# Fitting a helical minibinder to a GrpB family protein

How do you cover a surface where aromatic and aliphatic side chains lie among glutamates, aspartates and lysines? The nonpolar groups gain from being shielded from water, while the charged ones need either water or a polar partner. That is the problem posed by this site on a GrpB family protein from Methylococcaceae.

Target sequence: MDCKDYNPLAPIVAKHLAQIILSSLPDIQIMHFGSTAVEGCTGKGIIDLMVLYSNGGLENVKTKLDELGFQKQTTRDPFPETRPMRVGSFEYGGNVFQLHIHVIEKNSPEAVELIEFKNSLRADSGLRDQYVMVKKSILSQGITDPFDYCKAKEQFIKKVSHLHSAFSDTSILEKQDNQLF

Starting minibinder, 67 residues in three helices and their loops: SRSRSRSFRRLMMRLLREMIRFFSEFEESGEGEPSEEELAEFFEFLDEILSENGFSLEQFLSLFFMF

Modelled complex:
């Protein structure tokens, strides 16, 4: 069970980070997600921010976030650089917060639908309860890092494929020795 | 990318429904939890649905836990 406790400092840290980003990028919109915290279980303990840009501002946002010290994902299946997620950490009040900074075009279909889903969770308690139940179920299975799951699955597939190739190559070499005149 | 202009909401609701179905089978029975193999098969099934809609499992889980 890898359910992490809600940290009440998270909204304070999110607001502070948003102010730092806005100082460097005064023309973007920024939103803090994660308002559906479950009593006694908050998921992964990650601060999620969405940076919304306009007018072809993607490369400028990427440059400024990089200059502020946010990092590209180093995972196996990162978001594409046309819609990146930057990562980082921030220490505050004796806590280290992990950060996910989504960079998305304002009014794009994805941005609109993420905001709509967030609003639906706030307005529809049945949907919220279903979302929370599934989140708890995934976390109770110890699946808190999709990178770890994807890495383990890929390493297993590579191991099996490598053994089959090595076995076949050995068989071919033995036959070649028998066929040499 | 293909125009998967169908709403993210529709994809999320489908994935929620599939996950509820899967986990409810084990929770209601009281007979156990899914095995590692059953979990891997289920996430492979989700990954197939996600791939058809332009997402990896890693990307989806990042978005799913965003809320």
């Amino acid at each position: 069970m890898d359910c992490k406790d809600y940290n009440p400092l998270a909204p304070i840290v999110a607001k502070h980070l948003a102010q730092i980003i806005l100082s460097s990028l005064p023309d973007i919109q920024i939103m803090h997600f994660g308002s559906t915290a479950v009593e006694g279980c908050t998921g992964k303990g990650i601060i999620d921010l969405m940076v919304l840009y306009s007018n072809g501002g993607l490369e400028n946002v990427k440059t400024k976030l990089d200059e502020l010290g946010f990092q590209k994902q180093t995972t196996r299946d990162p978001f594409p650089e046309t819609r990146p997620m930057r990562v980082g950490s921030f220490e505050y009040g004796g806590n280290v917060f992990q950060l996910h900074i989504h960079v998305i075009e304002k009014n794009s279909p994805e941005a609109v639908e993420l905001i709509e889903f967030k609003n639906s969770l706030r307005a529809d308690s049945g949907l919220r309860d279903q979302y929370v139940m599934v989140k708890k179920s995934i976390l109770s299975q110890g699946i808190t890092d999709p990178f770890d799951y994807c890495k383990a699955k890929e390493q297993f597939i590579k191991k099996v494929s490598h053994l089959h190739s090595a076995f076949s190559d050995t068989s071919i070499l033995e036959k070649q020795d028998n066929q040499l005149f | 990318s293909r125009s998967r202009s169908r709403s993210f909401r529709r994809l999320m609701m489908r994935l929620l429904r599939e996950m509820i179905r899967f986990f409810s089978e084990f929770e209601e029975s009281g007979e156990g939890e899914p095995s590692e193999e059953e979990l891997a098969e289920f996430f492979e099934f989700l990954d197939e649905i996600l791939s058809e809609n332009g997402f990896s499992l890693e990307q989806f889980l990042s978005l799913f836990f965003m809320f």

All structures here, and all gains, losses and ties, are computed estimates rather than measurements. Each candidate is made from the best design so far, and every swap is in the binder.

## Helix 3 and the C-terminus

F64→M, in helix 3, is predicted to destabilize the complex and is not kept. The phenylalanine lies against target Y131, V134 and K135. Methionine trades K135 for target I138 and retains the backbone hydrogen bond to Y131. With such similar contacts, the flat, rigid ring may simply fit better than a flexible chain.

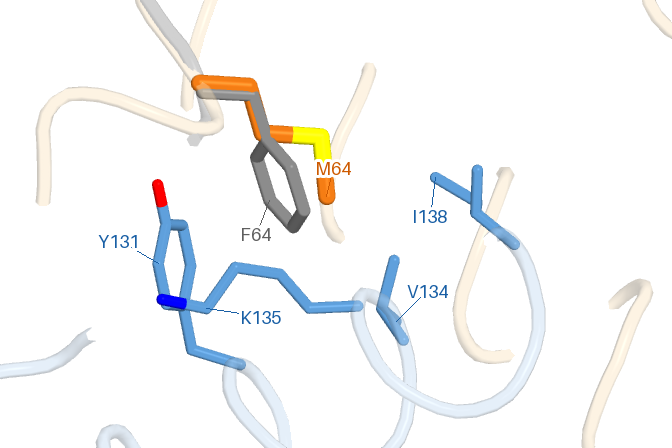
F64→M beside target Y131, V134, K135 and I138, with the old side chain gray, the new one orange and target residues blue. Each close-up shows one of several predicted models, with close polar atoms joined by dashes; the text follows the consensus of the predictions, so the two can differ.

With F67→Q, at the C-terminus, the model gives a far looser binder than the start, so F67 stays. Its ring sits among target F33, L114, F117, K118, L121 and Y131. Glutamine loses this packing, and the binder shifts, with its terminal backbone now hydrogen-bonding to target K44 and K135. A polar amide seems a poor match for this largely hydrophobic pocket.

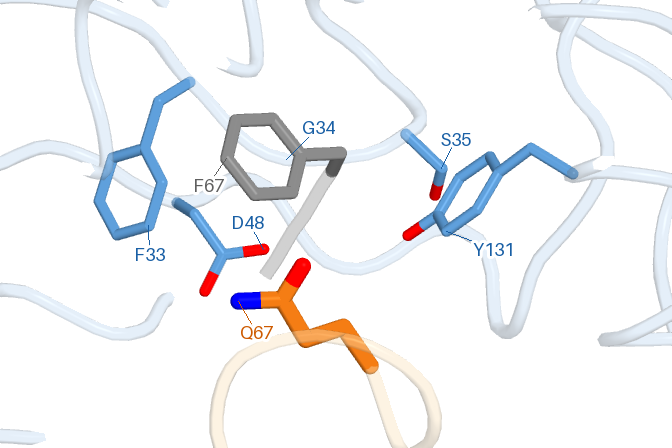
F67→Q with target F33, G34, S35, D48 and Y131, the old binder overlaid on the new pose.

Set against the starting design, L61→M is computed to be better and becomes the best design so far. This helix 3 side chain moves from target P146 to I138. Elsewhere, binder L16 gains target Y131, while binder F67 loses its backbone hydrogen bonds to target T36. Methionine's longer reach plausibly helps it find nonpolar surface.

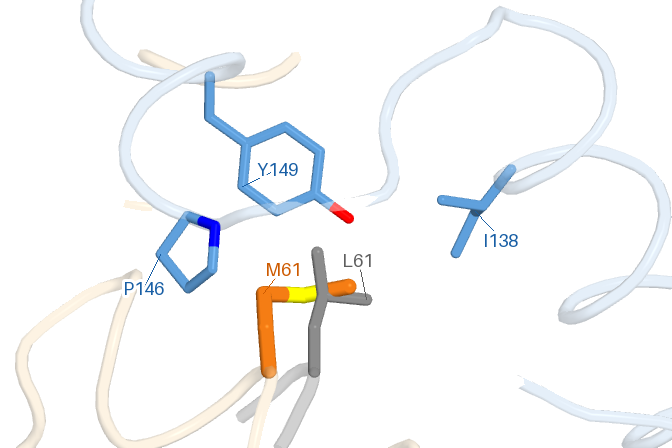
L61→M with target I138, P146 and Y149.

## Helix 2 and the two ends of the chain

L39→I is likely neutral for binding, and leucine is retained. Both isomers rest against target Q141 from helix 2, which suggests that this contact is indifferent to where the side chain branches.

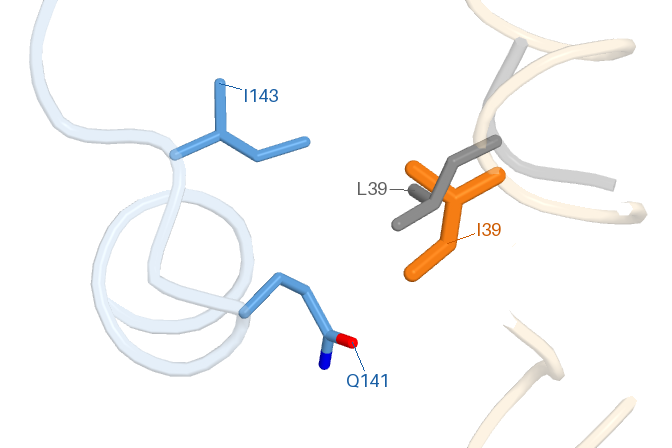
L39→I with target Q141 and I143.

Predicted affinity falls when S5→M and E58→D are made together, and neither is kept. In the N-terminal loop, methionine contacts target E110 and E113 where serine touched P109. In helix 3, E58 hydrogen-bonds to target T75 and the backbone of D77, despite the nearby like charge; the shorter aspartate gives up those bonds and touches target F147. That loss could explain the result, but the swaps are not tested separately.

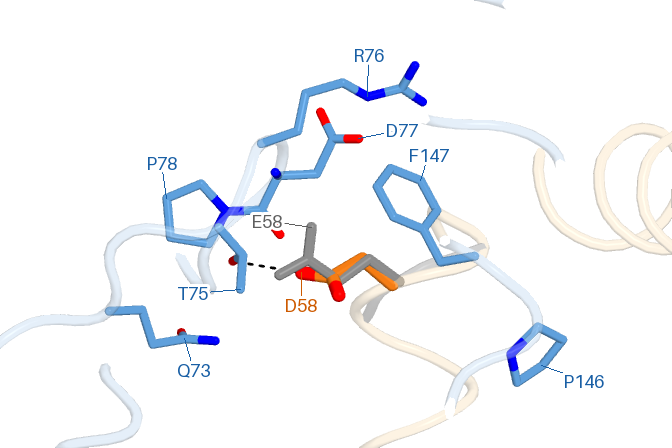
E58→D with nearby target residues, including T75, D77 and F147.

F67→W is expected to destabilize the complex severely and is dropped. Tryptophan still meets target F33, F117, L121 and Y131 and adds G34, but loses L114 and K118. Its backbone hydrogen bond moves from target Y131 to K135. Taken with the glutamine result, this suggests a pocket that selects for size and shape as well as hydrophobicity.

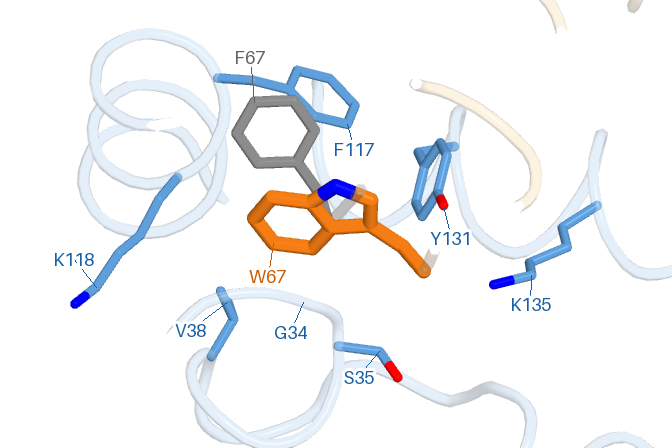
F67→W with target residues including G34, F117, K118, Y131 and K135, the old binder overlaid on the new pose.

## Helix 1 and the neighboring face of helix 3

The F23→D candidate is modelled as a looser binder than the best design so far and is set aside. In helix 1, F23 covers target S137 and I138, whereas aspartate only hydrogen-bonds to S137. That bond probably cannot repay the lost packing and the cost of drawing a carboxylate out of water.

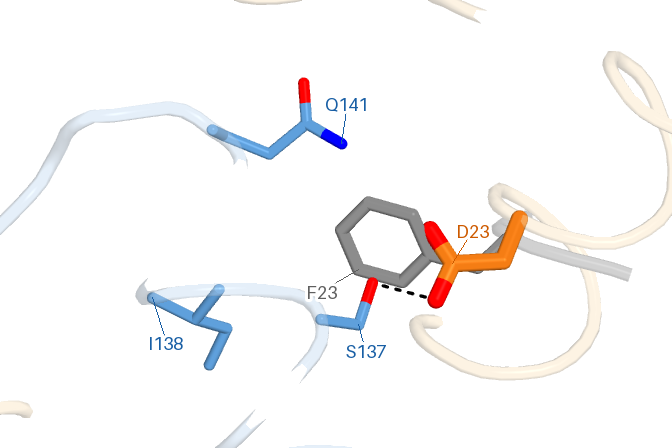
F23→D with target S137, I138 and Q141.

F8→L comes out ahead in the prediction and is carried forward alongside M61. Early in helix 1, phenylalanine touches target E113, L114 and F117. Leucine lies against target E110 and L114 and preserves the backbone hydrogen bond to E113. Meanwhile, binder R9 gains target E116 and F117, and binder L16 gains target L127. The smaller side chain may let the helix settle more comfortably, although helix 3 sheds some contacts.

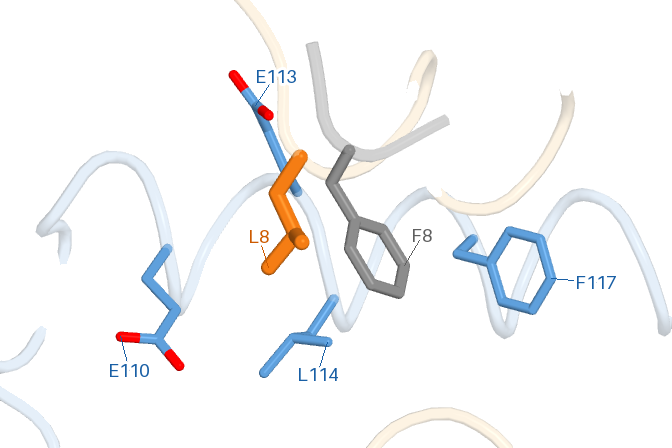
F8→L with target E110, E113, L114 and F117.

F65→D is expected to make little difference to binding, so F65 remains. The ring, in helix 3, contacts target K44, K135, I138 and L139; aspartate is left with a backbone hydrogen bond to K135. The contacts do not explain why losing so much packing costs so little, though the nearby lysines might favor a negative charge.

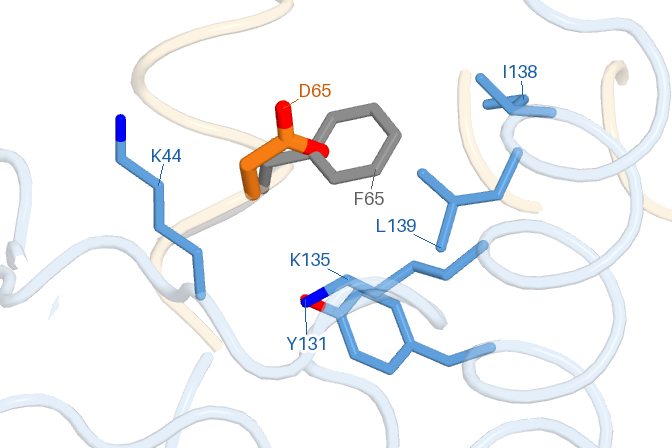
F65→D with target K44, Y131, K135, I138 and L139.

Computed affinity drops sharply with F23→H, which is discarded. Histidine hydrogen-bonds to target S137 and touches M133, but gives up I138. Further along the helix, binder L8 loses target E110 and binder R9 loses target F117. Both polar replacements for F23 thus gain a hydrogen bond yet fare worse, suggesting that nonpolar coverage matters more here.

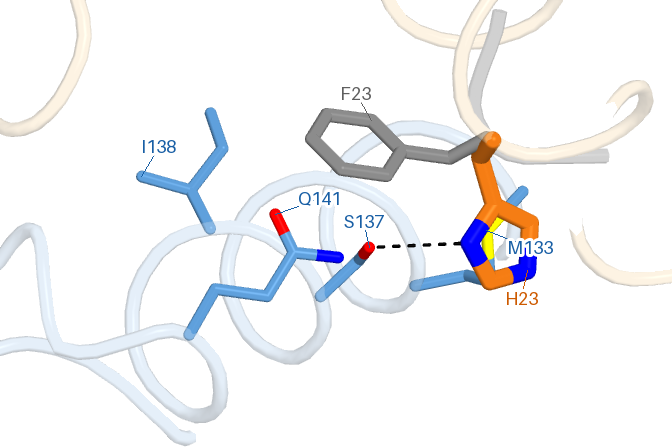
F23→H with target M133, S137, I138 and Q141.

M12→D is predicted to destabilize the complex greatly, and methionine stays. M12 leans on target F117 from helix 1. The aspartate variant cannot be placed reliably on the target, so its contacts are unknown. A reasonable guess is that a short, charged side chain is costly to bury against an aromatic ring.

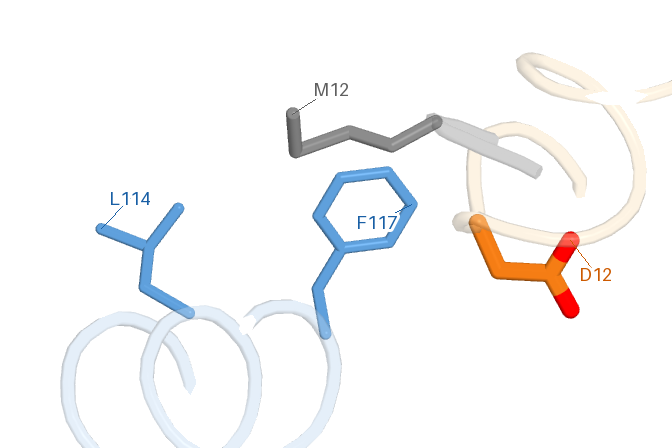
M12→D with target L114 and F117, the variant overlaid on the earlier design's pose.

## The contact faces of helices 1 and 2

Together, R9→K and E44→S give a predicted tighter binder, which takes over as the best design so far. In helix 1, lysine keeps arginine's contacts with target E113, E116 and F117 but exchanges the E116 salt bridge for a hydrogen bond to target S120. In helix 2, position 44 only grazes the target, at I157 before and at Y149 and C150 after. Binder L16 also gains target F117, and binder E58 bonds to the backbone of target R76. Position 9 is more involved in the interface, but neither swap can be credited alone.

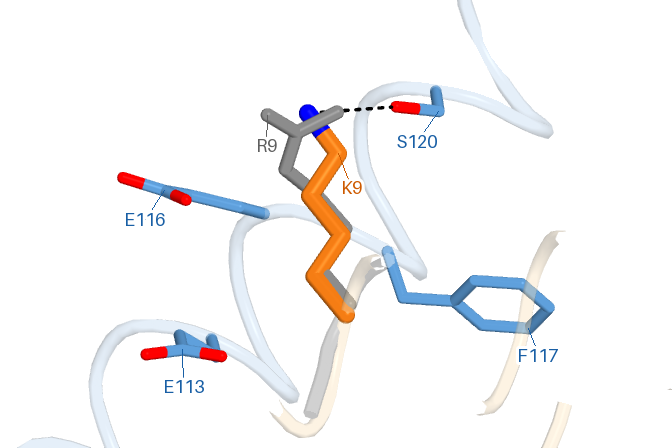
R9→K with target E113, E116, F117 and S120.

Compared with that design, L8→K is computed to be far worse and is rejected. Leucine nestles against target E110, E113 and L114, while lysine hardly reaches E113. The binder moves, and its S7 loses a hydrogen bond to target E113. Nearby glutamates might seem to invite a positive charge, but the position apparently needs nonpolar packing, which leucine and phenylalanine both supply.

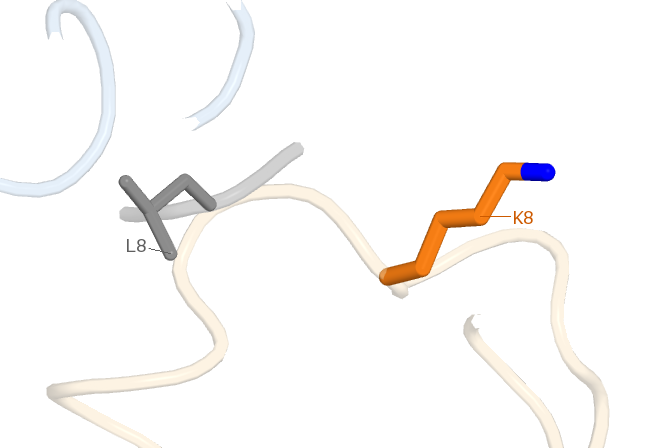
L8→K, with the old binder overlaid on the new pose.

I20→F is likely to neither help nor harm binding, so isoleucine is retained. From helix 1, I20 touches target Q130, and the larger ring adds M133 and V134. However, binder K9 and L16 both lose target F117, so the gains and losses may cancel.

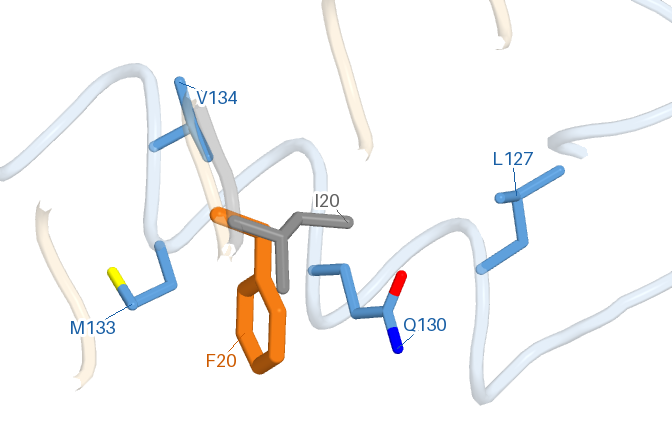
I20→F with target L127, Q130, M133 and V134.

The L39→E variant has lower predicted affinity and is not adopted. In the best design so far, this helix 2 leucine sits against target I143 and Y149; glutamate merely brushes Q141 and I143. Since isoleucine is tolerated in an earlier candidate, nonpolar character seems to count for more than exact shape.

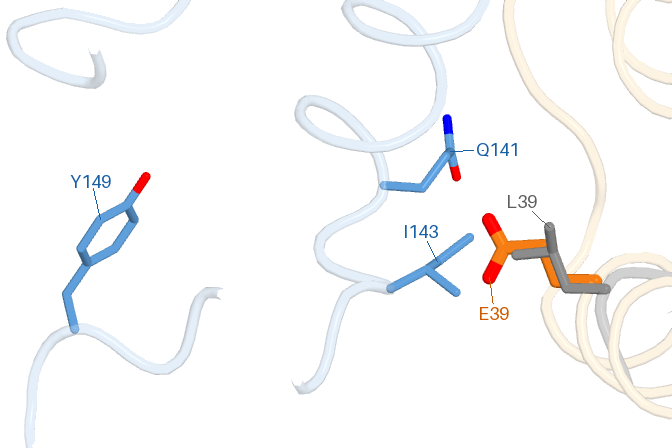
L39→E with target Q141, I143 and Y149.

## The whole interface

The best design overall carries F8→L, R9→K, E44→S and L61→M. It is predicted to be far better than the start, and its interface is modelled with confidence.

Final sequence: SRSRSRSLKRLMMRLLREMIRFFSEFEESGEGEPSEEELAEFFSFLDEILSENGFSLEQFMSLFFMF

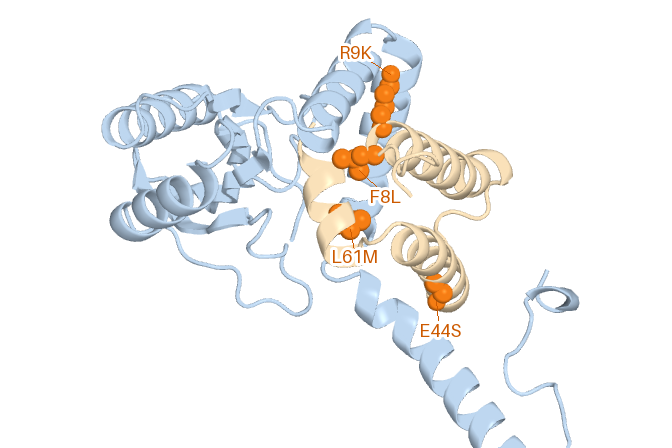
The final complex, with the target pale blue, the binder pale orange and the side chains that differ from the start as orange spheres.

The predictions favor a binder anchored by its C-terminus and helix 1. At binder position 67, phenylalanine suits the pocket around target F33, F117 and Y131 much better than polar glutamine or bulkier tryptophan. Nearby, they favor phenylalanine at 64 and methionine at 61. Along helix 1, they favor leucine at 8 against target L114, methionine at 12 against target F117, and phenylalanine at 23 against target I138.

Around that core, the models prefer an aliphatic side chain at binder position 39 and the pairing of K9 with S44. They also support keeping E58 for its hydrogen bonds, though that evidence comes from a double swap. Binder positions 20 and 65 each tolerate the replacement tried. What the predictions warn against is trading nonpolar packing for a charged or polar side chain at 8, 12, 23, 39 or 67, even where the target offers a hydrogen bond or an opposite charge.